# Mutating a minibinder against a bacterial LUD domain protein

Target, a bacterial LUD domain-containing protein: MANQHLEQFIEVAKRVGAEVLQLEDLEAAAKYISSVASGTTLVPETPLAVKHNLRSLLAAEDVEVFSGNFREAGHVPAGGVTFCNFCMADSGTVVLESTDESIRLATTLPETHFVIVDPEKILEDNLAAVTPMTQMHTGSDPKFVAYITGPSRTADIERVLTIGCHGPRELHILLVNNVSSDLMEN

Starting binder, 66 residues: NLEDARRMIMEVYSKKIGEDEVELSIRVRLFDEDNELIAEERMVIKVKDEDVSSAILKIMEEAMSR

Co-folded model of the target and the binder:
């Protein structure tokens, strides 16, 4: 049994503004990314990216995989491709440990952030997330962790005028089986 | 218009500051459909290890519901 929270996650993530697709494998994900990202694509060499040869899969589908220092990409990248640590179905939240700067750059600079999610990593709710979150944030080494979602309802939040700050225009969640079941790995 | 929010990114930087205590530096950013930053809030809190998850989740829920 793969994951009983999958349909809830899909419904909620779409409702908070993500594109969500179920894809056969990582080759299909690479083809999809190629069809959307017309330009420079940042692909951090995370443990899962190395394990699954993600950069090679993307290059085989003619994705322009950037090979330099991400700070020096020059113009707004078309895409950034990451995995994630886990998701919360009830809020449509993607959780991604981003201590490595390349991950932070790949999630914020591009027009589109593509997140590859194994359905095994979709947790029911906030309560189910308590243990992995505690593990992530209480280790001896400092950590950055990104929690990515949209508001469930537009909030009345005081506007901040910020010069030169942009986030990714779109979030595309690509559901792919058999990537990883380890919540501490991305 | 605050109704223009499309994406929320909450970044949590966590650092052990004692045997049972963690300092959380949290930045919540809201972006509109043109990827322009429309709201940002920053906070630093110190919590016990056992309270880390609940503190983060409470802040996230408050940001999502406003």

The binder's first strand pairs with the target's backbone at K143, V145, Y147 and T149, extending a β-sheet. Alongside it, the binder's helix rests against target M88, V130, M133, H137 and Y147, and ends near S152. Binder F31, N35 and L37 meet a target loop around H166.

All structures and binding outcomes here come from computation, and none has been measured. Each candidate is built from and compared with the working design, the best so far, which is initially the starting binder.

## E61->V

With E61->V, in the binder's helix, computed binding is essentially unchanged. Glutamate has no consistent partner, and valine only grazes target N126, so the added hydrophobic surface probably finds little to cover. E61 stays.

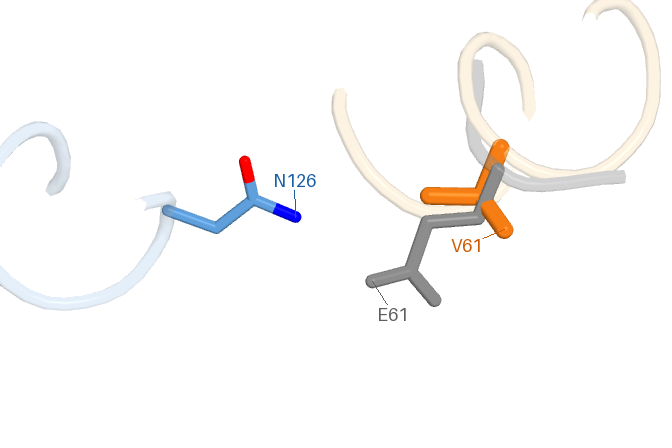
E61->V near target N126, with the old side chain gray, the new one orange and target residues blue. Dashes in these pictures mark polar contacts in a single prediction; the text counts only contacts that most of the models share.

## E36->D

The loop mutation E36->D ranks level with the working design and is not kept. Shortening the side chain preserves its charge and gives up only a faint contact with target H166.

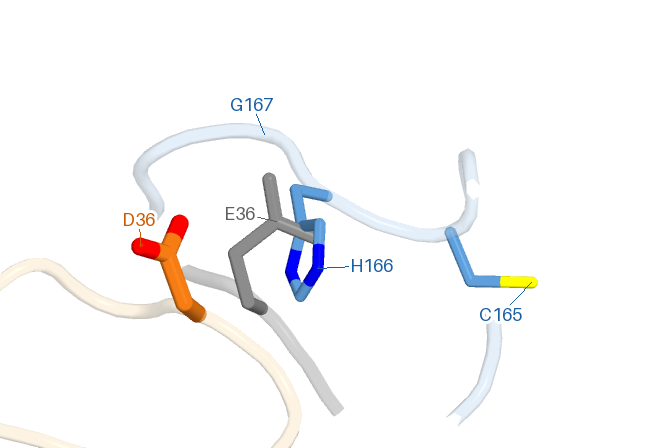
E36->D beside target C165, H166 and G167.

## D34->E

D34->E, in the same binder loop, is expected to leave affinity much as it is. Aspartate brushes target H166. The longer glutamate also reaches P168 and R169, but just as lightly, and D34 remains.

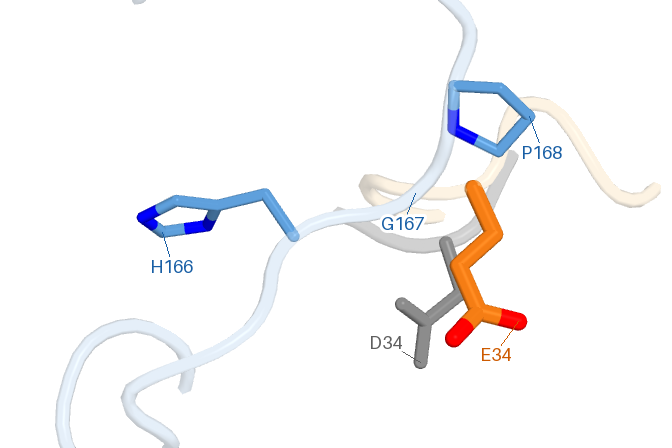
D34->E with target H166, G167 and P168.

## V52->L and I56->N

When V52->L and I56->N enter the helix together, computed binding goes down sharply. Leucine shifts from target H137 and T138 to T134 and H137. Isoleucine lies against M133, H137 and Y147, whereas asparagine retains only M133 and adds a hydrogen bond to T134. Binder V22 and D49 also leave T138.

A polar amide is plausibly a poor substitute on this largely hydrophobic patch, though the pair cannot tell us which mutation is responsible. Both are dropped.

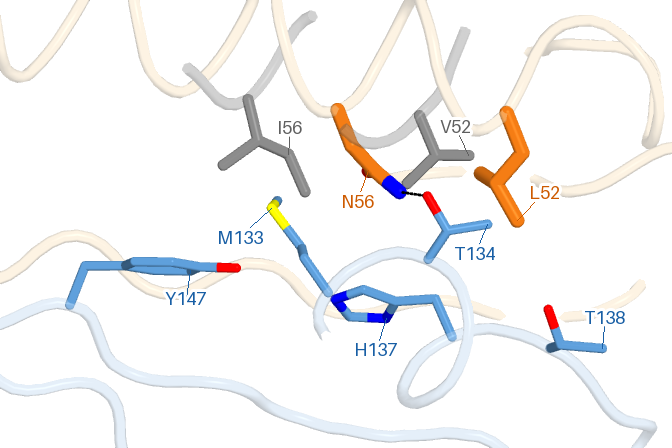
V52->L and I56->N among target M133, T134, H137, T138 and Y147.

## M64->R

M64->R, near the end of the helix, is expected to enhance affinity. Methionine touches target T149 and shares a backbone hydrogen bond with S152. Arginine preserves these, extends its contacts to S91, P151 and S152, and hydrogen-bonds to T149 and the backbone of G150.

The site seems to suit a long side chain whose tip donates hydrogen bonds to nearby oxygens. R64 joins the working design.

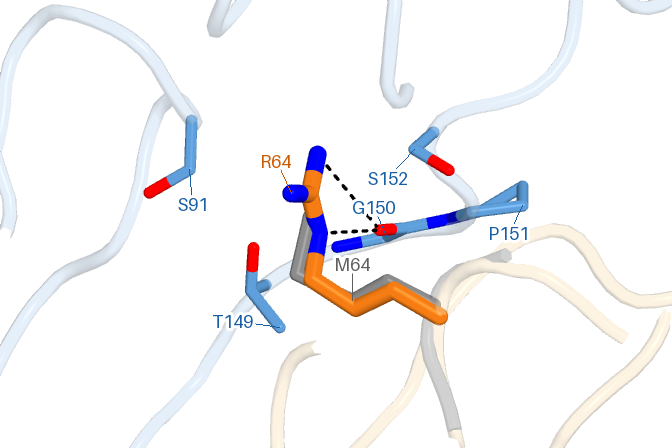
M64->R with target S91, T149, G150, P151 and S152.

## R7->L

For R7->L, in the first strand, the ranking hardly moves. Arginine contacts target E170 and L171 and hydrogen-bonds to the backbone of R169, but also sits near that residue's positive charge. Leucine only skims I148, T149 and R169. Relief from repulsion may offset the lost contacts. The mutation is not adopted here.

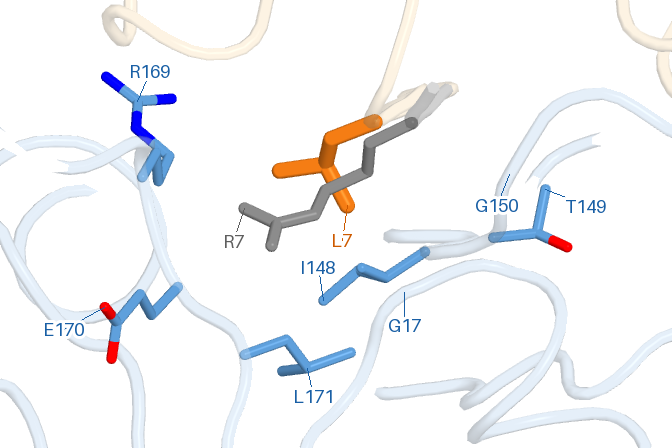
R7->L amid target I148, T149, R169, E170 and L171.

## E3->K

Reversing a charge in the binder's N-terminal loop with E3->K makes no appreciable difference to computed binding. Glutamate just reaches target R153, and lysine finds no lasting partner. Binder R66 also loses its backbone hydrogen bond to R153. The working design is unchanged.

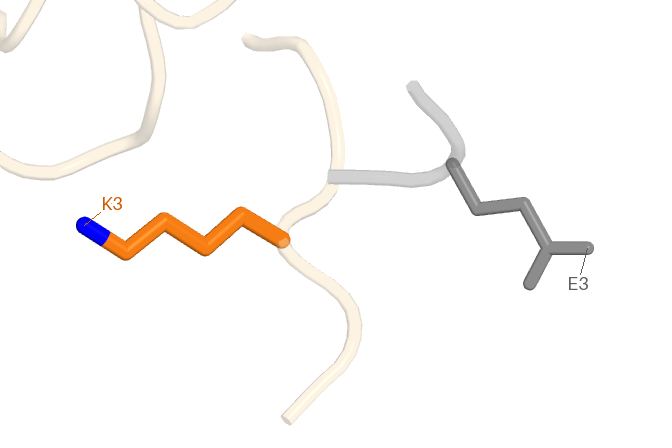
E3->K, with the old binder overlaid on the new pose and no target residue close enough to draw.

## S14->K

The candidate carrying S14->K, in the first strand, ranks far worse. Serine nestles against target H137 and hydrogen-bonds to it. Lysine keeps the strand pairing with K143 and bonds to the backbone of H137, G139 and D141. However, binder V12 loses H137, while V22 and D49 lose T138.

The longer side chain probably disturbs a close fit, which new hydrogen bonds cannot make up for. S14 is retained.

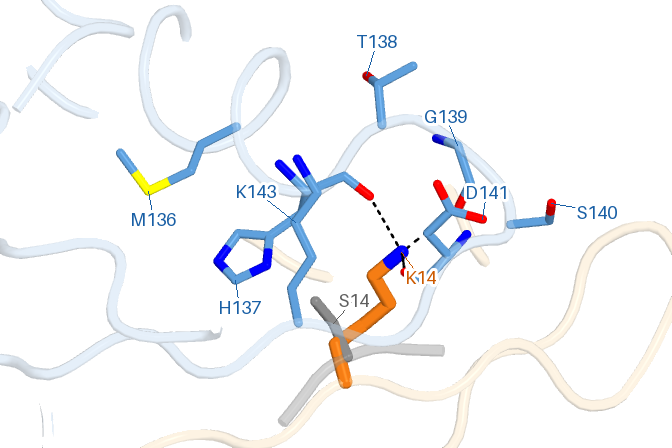
S14->K beside target H137, T138, G139, D141 and K143.

## D49->H and R64->Q

Combining the helix mutations D49->H and R64->Q is expected to reduce affinity greatly. Histidine contacts target T138 as aspartate does. Glutamine holds on to the hydrogen bond with G150 but loses arginine's contacts with S91, T149, P151 and S152. Binder S53 also gives up its hydrogen bonds to V130 and T134.

The losses at position 64 are a likely contributor, but H49 may share the blame. Neither is kept.

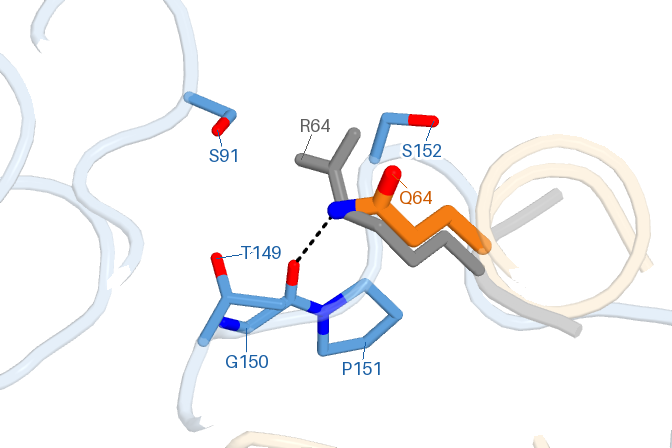
R64->Q with target S91, T149, G150, P151 and S152.

## R66->E

At the binder's C-terminus, R66->E makes computed binding go down. The backbone hydrogen bond to target R153 disappears, as does binder R7's contact with L171. Since E3->K loses that same bond without penalty, the contacts do not fully explain the result. R66 stays.

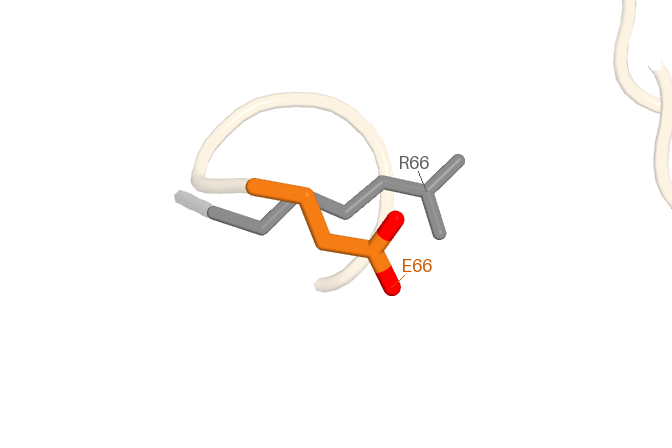
R66->E, with no target residue near enough to be shown.

## R64->L

R64->L, on its own, ranks worse and is discarded. Leucine touches only target T149, losing S91, P151 and the hydrogen bonds with T149, G150 and S152. Taken with the methionine and glutamine variants, this suggests that the site rewards arginine's combination of reach and hydrogen-bond donors.

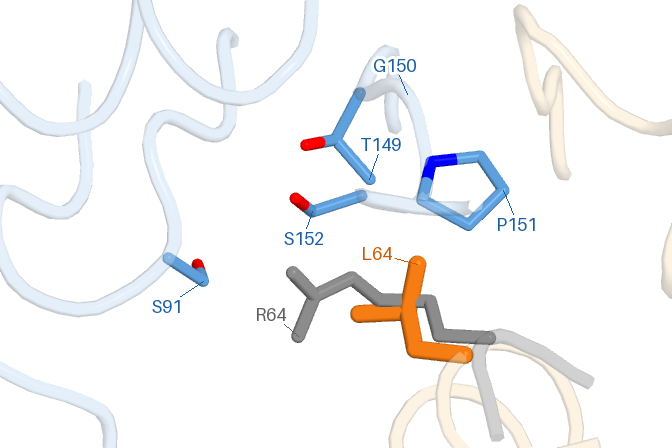
R64->L with target S91, T149, G150, P151 and S152.

## D4->Y and D49->Q

Computed binding holds steady with D4->Y in the N-terminal loop and D49->Q in the helix. Tyrosine loses aspartate's marginal contact with target R153 and gains nothing, while glutamine still meets T138. Neither acidic group appears essential in this setting, but the pair is not carried forward.

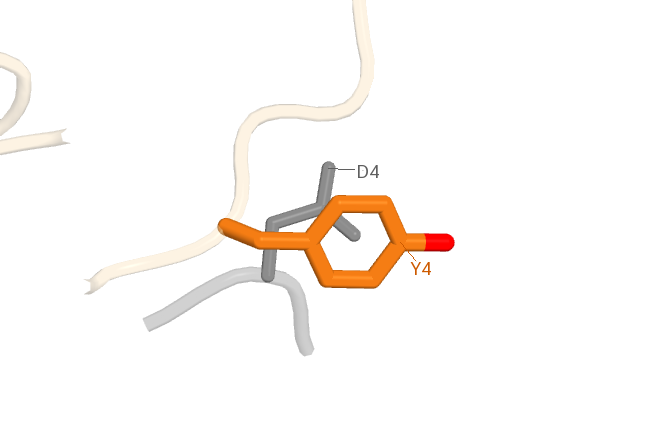
D4->Y, with no target residue within drawing range.

## N35->G

The loop mutation N35->G ranks better. Asparagine leans against target P168 and R169. Glycine instead forms hydrogen bonds through its own backbone, to H166 and G167. Binder F31 gains contact with H166, and farther away L2 meets D156 and K15 meets P142.

With no side chain and more backbone freedom, glycine may let the two loops fit more closely. G35 enters the working design.

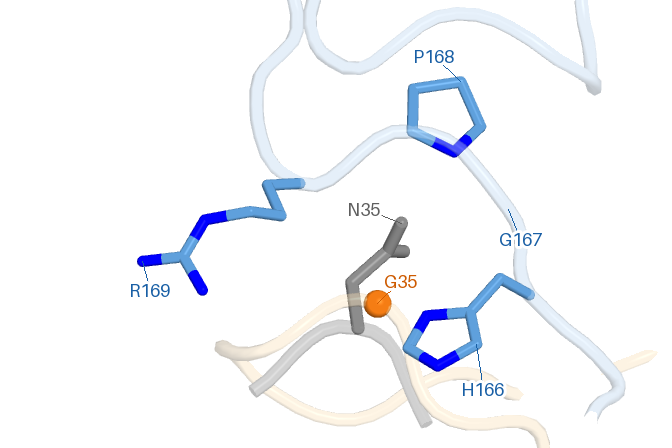
N35->G facing target H166, G167, P168 and R169.

## S65->N

S65->N, at the end of the helix, has no clear effect on expected affinity. A backbone hydrogen bond to target R153 gives way to a hydrogen bond with S152, and binder L2 loses D156. The exchange looks roughly even, and S65 remains.

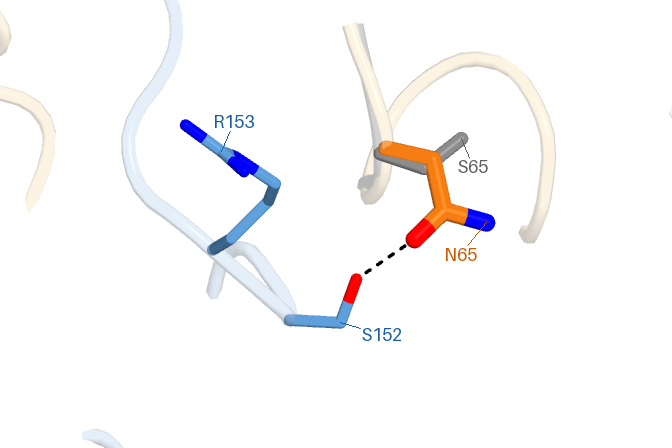
S65->N next to target S152 and R153.

## E3->K and R7->L

With E3->K and R7->L made together, computed binding goes up. Lysine trades a light contact with target T154 for equally light ones with D156 and I157. Leucine gives up arginine's contact with E170 and its hydrogen bond to the backbone of P168, and settles against P168 and L171. Binder A5 now meets P151 and I9 meets P168, although contacts with P142 and T138 and a hydrogen bond to V130 are lost.

Better nonpolar packing along the strand may explain the gain. Each mutation was neutral alone, before G35 was present, so the benefit could depend on their pairing, on G35, or on both. The working design takes both mutations.

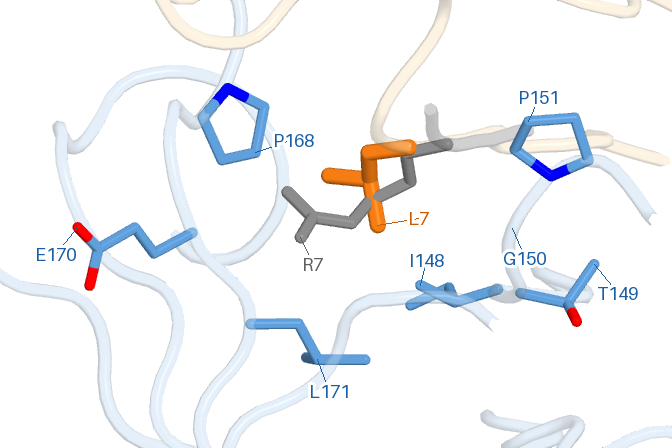
R7->L among target I148, T149, P151, P168, E170 and L171.

## L2->M and E61->K

L2->M in the N-terminal loop, with E61->K in the helix, ranks on a par with the working design. Leucine lies against target D156 and E158, whereas methionine merely grazes I157. Position 61 has no regular partner with either residue, and binder K3 comes near the like-charged R159. Neither mutation is kept.

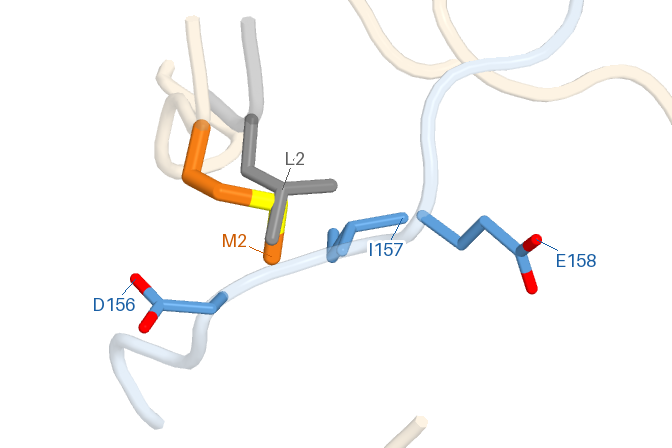
L2->M near target D156, I157 and E158.

## The final design

The best design overall carries E3->K, R7->L, N35->G and M64->R. It ranks far better than the starting binder, and its interface is predicted with confidence.

Final sequence: NLKDARLMIMEVYSKKIGEDEVELSIRVRLFDEDGELIAEERMVIKVKDEDVSSAILKIMEEARSR

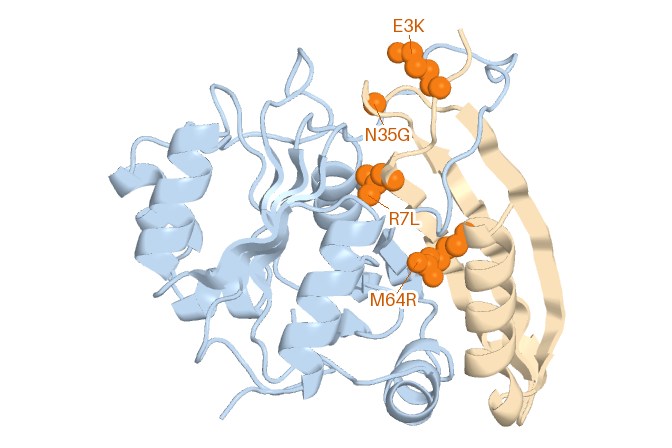
The final complex, with the target pale blue, the binder pale orange and side chains that differ from the start as orange spheres.

## What this target wants from a binder

The predictions favor a strand that pairs with target K143 through T149, using binder M8, M10, V12 and S14. Position 14 appears to need a small polar side chain beside target H137. On the helix, nonpolar V52, I56, L57 and M60 cover target M88, M133, H137 and Y147.

Arginine is the preferred residue tested at binder position 64, where it reaches the target's S91 and T149 through S152. Glycine at 35 allows backbone bonding to target G167. Leucine at 7, against target P168 and L171, is favored in the company of K3 and G35. The mutations tried at binder positions 34, 36, 61 and 65 make little computed difference.

The predictions argue against lysine at 14, leucine at 64 and glutamate at 66, and against the pairs L52 with N56 and H49 with Q64. They favor new hydrogen bonds where the surrounding packing is preserved.